A nanobody against the curlin subunit CsgB

The chosen site on Alishewanella CsgB poses a mixed chemical problem. Its loops place hydrophobic side chains among glycines, which offer little beyond backbone, while the adjoining strands carry charged and polar groups. A binder must cover the former without stranding the latter away from water. All structures and changes in binding described here come from computation, not measurement.

Target sequence: MGVAEVSANDASISLAQLLDRHGNSNALVILQRGTVNSADVTQSGLANVAELQQIGMLNEIALQQAGVGNQASVRQVGFGNQANLAQLGNANAISLEQWGGQSFDLTQIGNGIEISIVQY

Starting nanobody: QVQLQESGGGLVQAGGSLRLSCTYSGQGFREYSFGWFRQAPGKERETVATIYYDGVTTQYADAVKGRFTISRDNAKDTVYLEMNSLKPEDTAVYYCASIKRLGPFSREMNWGQGTQVTVSS

Predicted structure:
Amino acid sequence: MGVAEVSANDASISLAQLLDRHGNSNALVILQRGTVNSADVTQSGLANVAELQQIGMLNEIALQQAGVGNQASVRQVGFGNQANLAQLGNANAISLEQWGGQSFDLTQIGNGIEISIVQY
Amino acid sequence: QVQLQESGGGLVQAGGSLRLSCTYSGQGFREYSFGWFRQAPGKERETVATIYYDGVTTQYADAVKGRFTISRDNAKDTVYLEMNSLKPEDTAVYYCASIKRLGPFSREMNWGQGTQVTVSS
């Protein structure tokens, strides 16, 4: 045998393990400006990205991302917006804008599901 | 049942003033935070001013800062919007809304019927 195929965790890292260590982290950016804005985020898995912005009073986001490569962008402006979102699977995407007094619930189950919503 | 009724709208010339009232009927006025919203013809509804249930914490849209003041009177179960230096761009139906948090992702939100404000040149 020319090359021994030892799968040692220190000497050989699979491509998936390397990406997990250096480029596949979950990412979360939250901007909250105002009064009593609340965001509850759970990210499990790899390379899930969430960008959340709450500007105003009493805005609320719940976001669950479970899987690989899910993307969420949520912007709430005003008073009393609620968003309850779950992405279960891979490569799902949601973009949501709410402009005051809006409520939105969505669960994406699957792969590659994309939705973009603006509520006034 | 909670009911909100706006009043005080009308026709006013640019540069003038109006005071809107939102009268709350029901239990527990002090537990609610309130907001004033407006919707101009052909436009989406937008938040104008908000007041937290503490009666002190307020926020305003950039377009009305320095001109509008929100306040509340817990003895009269009423929320006010004092509008000064009115511009034609302020022409809209103005709505009052109330919100009370009931728990995580649970809230009671109520809307009034609206009052027309028209600002002429």

Residues are numbered sequentially along each chain, not by an antibody scheme. Every mutation is in the binder, and each step is compared with the parent sequence, the best design up to that point.

Step 1. F105D and R107Y alter CDR3, where Phe105 rests on target Asp40, Glu60, Ile61 and Ala62, and Arg107 hydrogen-bonds to the backbone of target Gly80 and Gln102. Following these mutations, predicted binding is far weaker. No reliable complex emerges. Aspartate may be repelled by the acidic patch, and tyrosine cannot reproduce arginine's hydrogen bonding, but these effects are not separated.

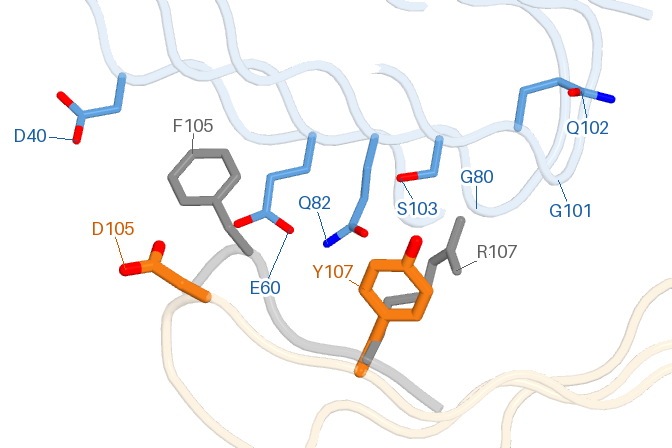
R107Y and F105D, overlaid on the parent's pose near target Asp40, Glu60 and Gln102, with old side chains gray, new ones orange and target residues blue. Only one of the repeated predictions is pictured each time, with dashes for its possible hydrogen bonds; the text follows the consensus of the predictions, so the two can differ.

Step 2. Q59Y replaces a CDR2 glutamine that hydrogen-bonds to target Thr35 and the Gly56 backbone. The mutant looks like a step backward in predicted binding. Its placement is uncertain; in these surroundings, the ring may lack room to make up for the glutamine's bonds.

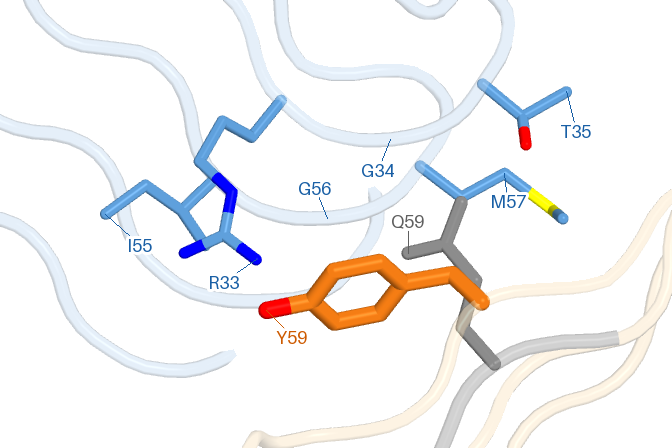
Q59Y beside target Thr35, Gly56 and Met57.

Step 3. M109N changes a CDR3 methionine lying against target Phe79 and Gly101. This variant is predicted to bind far less tightly than the parent sequence. It has no dependable docked structure, plausibly because a short, polar amide covers phenylalanine poorly.

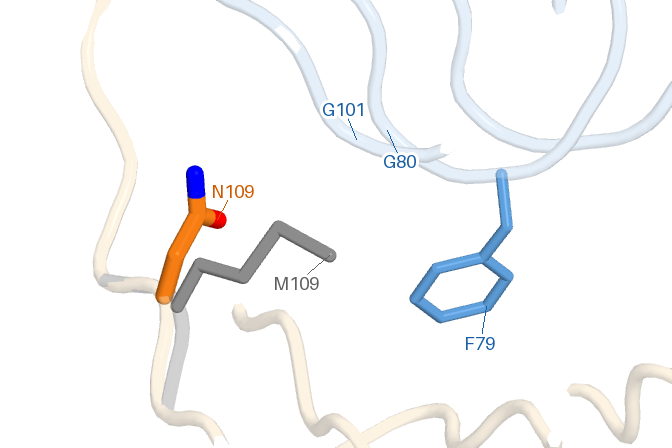
M109N near target Phe79, Gly80 and Gly101.

Step 4. T57E changes a CDR2 contact with target Thr35, and R101K a CDR3 arginine that touches target Leu58 and pairs with Glu60. Relative to the parent sequence, the pair makes a better predicted binder and is carried forward. Glu57 still meets Thr35 and Lys101 keeps the salt bridge, but the Leu58 contact disappears, as do binder Gln59's contacts with target Gly56 and Met57. These changes do not explain the gain.

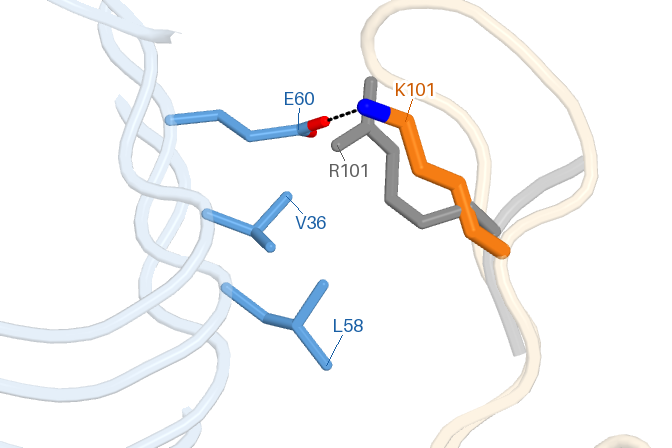
R101K near target Val36, Leu58 and Glu60.

Step 5. G103H adds a side chain to a CDR3 glycine that only grazes target Glu60. Following this mutation, computed binding is much weaker. Histidine finds no lasting partner, so the cost may lie in loop shape, since glycine allows backbone angles that other residues resist.

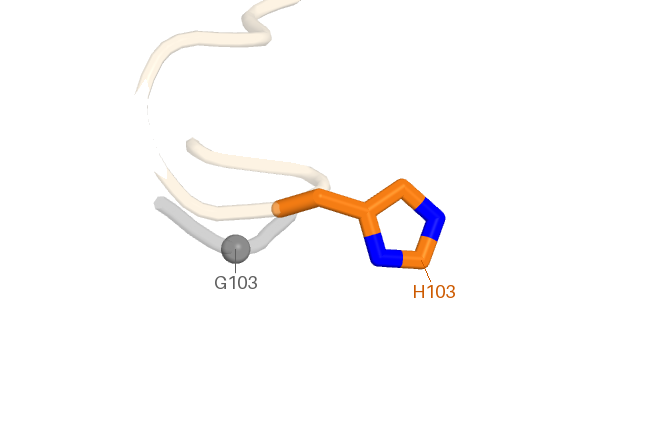
G103H, with no target residue close enough to be drawn.

Step 6. I99L reshapes a CDR3 side chain resting on target Leu58 and Phe79. The mutant looks like an improvement in the predictions and becomes the parent sequence. Leucine keeps those contacts and also reaches target Gly80, suggesting that branching farther from the backbone fits this hydrophobic patch better.

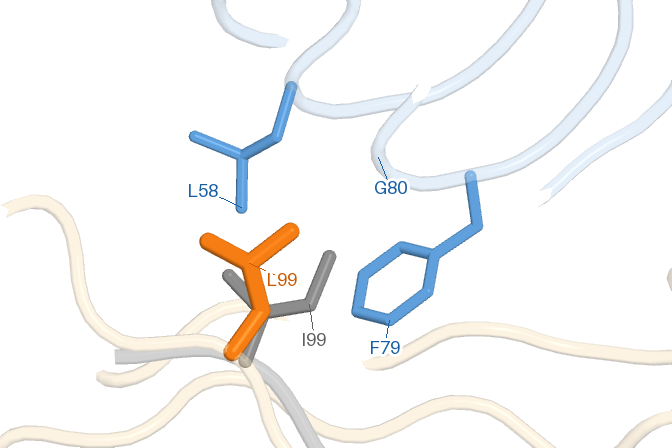
I99L beside target Leu58, Phe79 and Gly80.

Step 7. E31L, T50G, Q59Y and P104R span the CDRs. Glu31 and Pro104 have no stable partners, Thr50 lies against target Met57 and Phe79, and Gln59 hydrogen-bonds to target Thr35. The variant is predicted to bind more tightly, and all four mutations are retained. Arg104 forms a salt bridge with target Asp40, Tyr59 covers target Gly56 and Met57, and Leu31 remains unengaged. Gly50 makes little contact, but binder Thr47 now hydrogen-bonds to the target's Phe79 backbone, and binder Glu57 to Thr35. Shrinking residue 50 may accommodate the tyrosine that fared poorly in step 2, although no mutation can be credited alone.

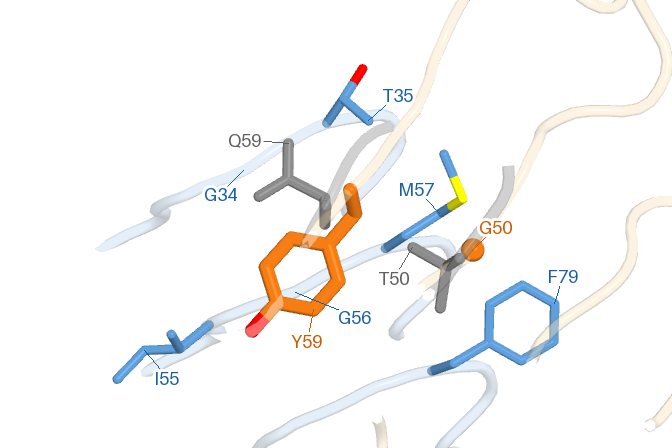
Q59Y and T50G near target Thr35, Gly56, Met57 and Phe79.

Step 8. I51V, Y59P, F105Y and S106G are combined. Tyr59 covers target Gly56 and Met57, Phe105 meets target Asp40 and Ala62, and Ile51 and Ser106 are peripheral. Relative to the parent sequence, this is a far poorer predicted binder. No convincing complex forms. Proline may distort the strand as well as removing a ring, though the other mutations could contribute.

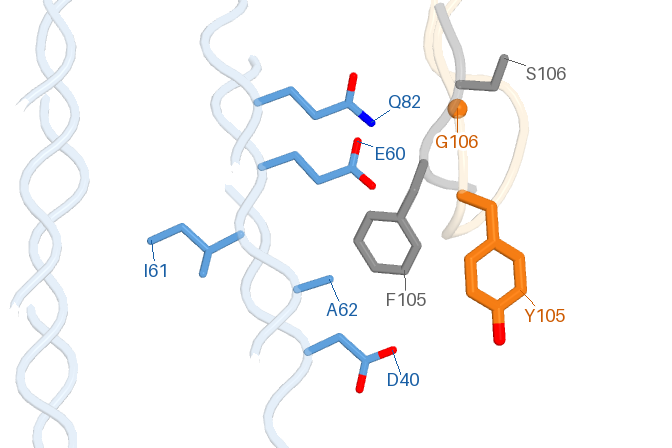
F105Y and S106G near target Asp40, Ala62 and Gln82.

Step 9. I51V accompanies Y52W, R104V and R107Q. Tyr52 lies on target Val36 and Leu58, while the arginines engage target Asp40 and the Gly80 and Gln102 backbone. Following these mutations, predicted binding is weaker. Trp52 preserves the packing, but Val104 loses the salt bridge and Gln107 the Gln102 bond, which may together account for the decline.

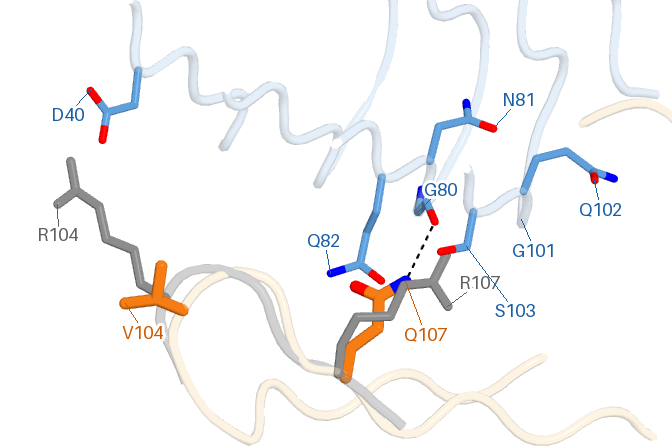
R107Q and R104V near target Asp40, Gly80, Gln82 and Gln102.

Step 10. G50F and E57W enlarge CDR2, where Gly50 skims target Met57 and Phe79, and Glu57 hydrogen-bonds to target Thr35. The mutant looks like a large step backward in computed binding. It cannot be placed reliably, perhaps because the added rings crowd the target loops.

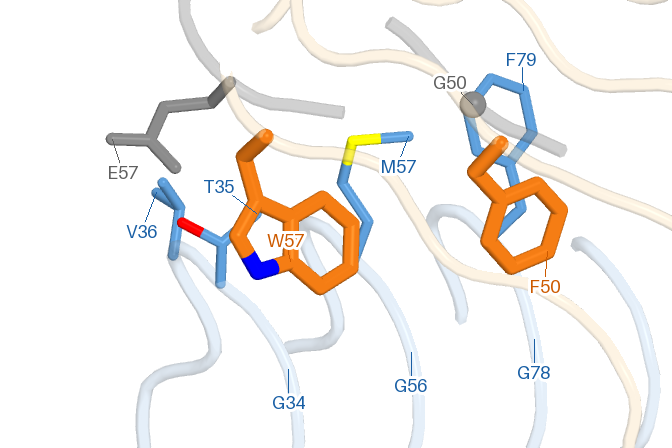
E57W and G50F near target Thr35, Val36, Met57 and Phe79.

Step 11. Y52R, Y59A, R104A and S106T change the tyrosines over the target's hydrophobic loops, the partner of target Asp40, and a serine near target Gln82. The variant is predicted to bind far less tightly. Arg52 loses target Leu58, Ala59 loses target Gly56, and Ala104 cannot form a salt bridge, while Thr106 stays marginal. These losses probably add up.

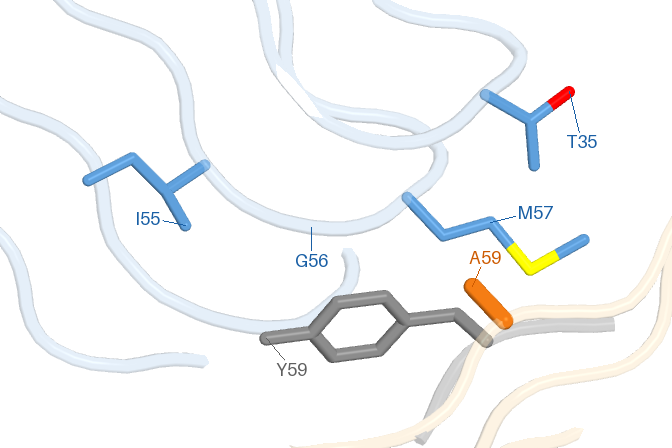
Y59A beside target Thr35, Gly56 and Met57.

Step 12. I51F enlarges a CDR2 residue that scarcely reaches target Met57 and Phe79. Relative to the parent sequence, it makes a poorer predicted binder. The ring only brushes Met57. Binder Tyr52 gains contact with Met57, but binder Glu57, Leu99 and Arg107 lose target Val36, Gly80 and Gln102 respectively, suggesting that the bulk shifts the wider interface.

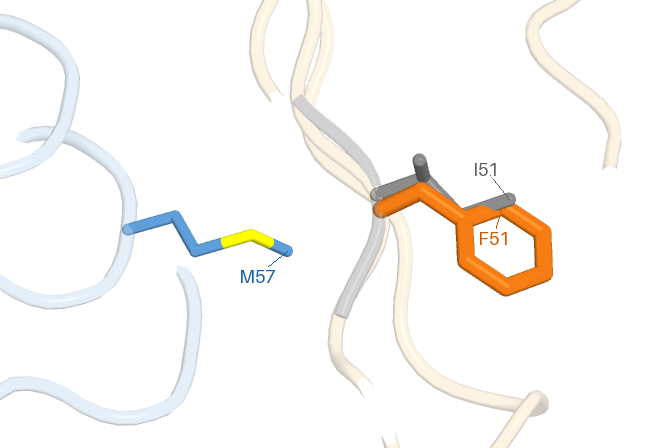
I51F near target Met57.

Step 13. I51W and Y52K alter that isoleucine and the tyrosine on target Val36 and Leu58. Following these mutations, modelled binding is much weaker. Trp51 adds no substantial contact, and Lys52, like arginine earlier, misses Leu58. A flexible, charged chain probably covers this patch less well than a ring.

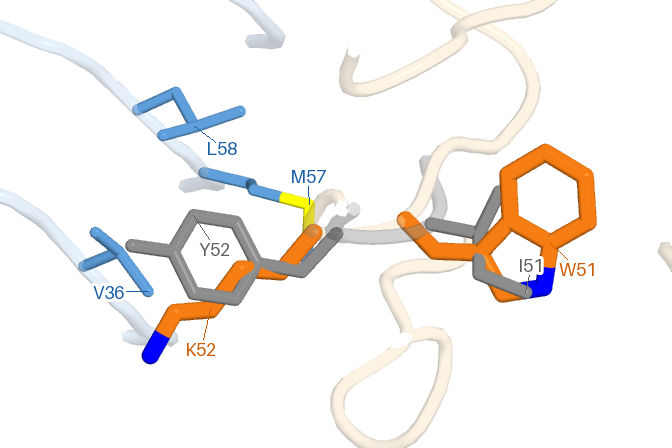
Y52K and I51W near target Val36, Met57 and Leu58.

Step 14. S106N changes a CDR3 serine in faint contact with target Gln82. Predicted binding looks essentially unchanged, and the parent sequence stays. Asparagine is just as marginal, consistent with a position that contributes little directly.

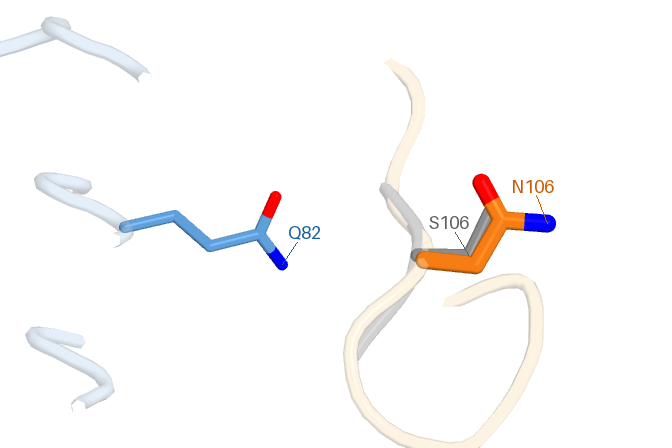
S106N beside target Gln82.

Step 15. G35R and L99K replace a CDR1 glycine grazing target Phe79 and the leucine on target Leu58, Phe79 and Gly80. The variant is predicted to bind far less tightly. No trustworthy arrangement is found; either mutation could force an unpaired charge against hydrophobic surface.

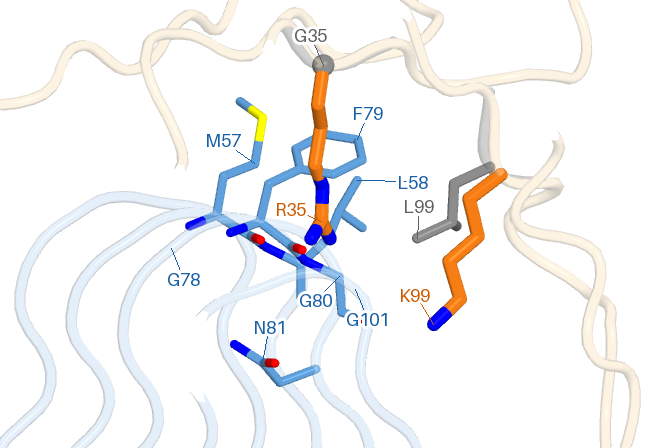
L99K and G35R, overlaid on the parent's pose near target Leu58, Phe79 and Gly80.

Step 16. G50K lengthens the residue just short of target Met57 and Phe79. Relative to the parent sequence, it makes a far poorer predicted binder. The complex is again ill-defined. Together with step 10, this suggests little room here, with buried charge a possible further cost.

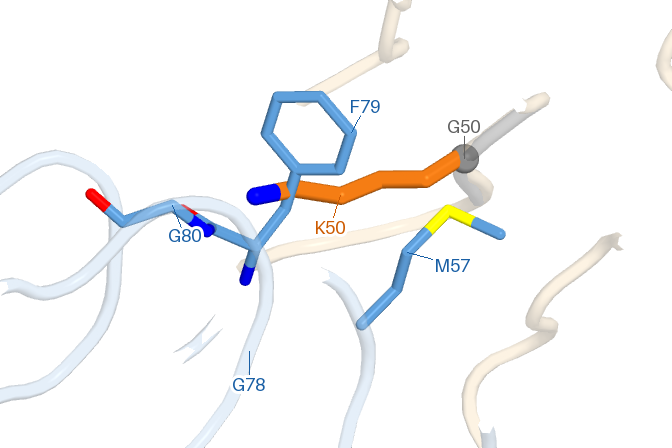
G50K, overlaid on the parent's pose near target Met57, Gly78 and Phe79.

The best design overall is that of step 7, carrying E31L, T50G, T57E, Q59Y, I99L, R101K and P104R. It is predicted to bind far better than the starting nanobody, with moderate confidence in the modelled interface.

Final sequence: QVQLQESGGGLVQAGGSLRLSCTYSGQGFRLYSFGWFRQAPGKERETVAGIYYDGVETYYADAVKGRFTISRDNAKDTVYLEMNSLKPEDTAVYYCASLKKLGRFSREMNWGQGTQVTVSS

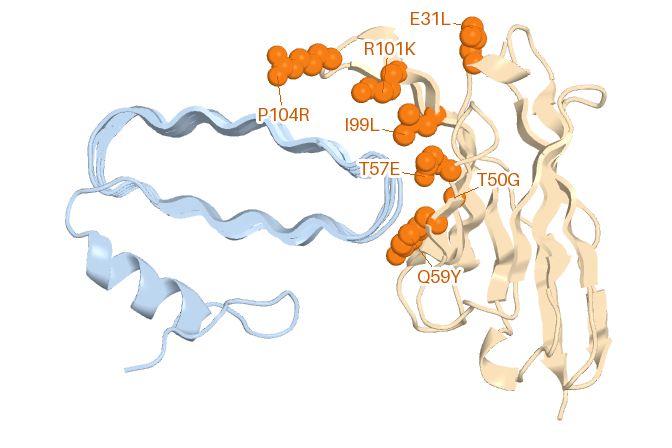
The whole final complex, with the target pale blue, the binder pale orange and side chains that differ from the start as orange spheres.

The predictions favor hydrophobic cover over the target's loops: binder Leu99, Met109 and Phe37 around target Phe79, and aromatic residues at binder positions 52 and 59 over target Val36, Leu58 and Met57. Tyr59 is favored only in a context that includes Gly50. On the strands, the preferred design matches charges, pairing binder Lys101, Arg104 and Asp62 with target Glu60, Asp40 and Arg33, while binder Phe105 rests on target Asp40 and Ala62. Binder Arg107 and Thr47 hydrogen-bond to exposed target backbone, and binder Glu57 to target Thr35. The predictions argue against bulk at binder positions 50 and 51, histidine in place of Gly103, and polar or charged replacements for the hydrophobic contacts, although several of these preferences rest on mutations tested only in combination.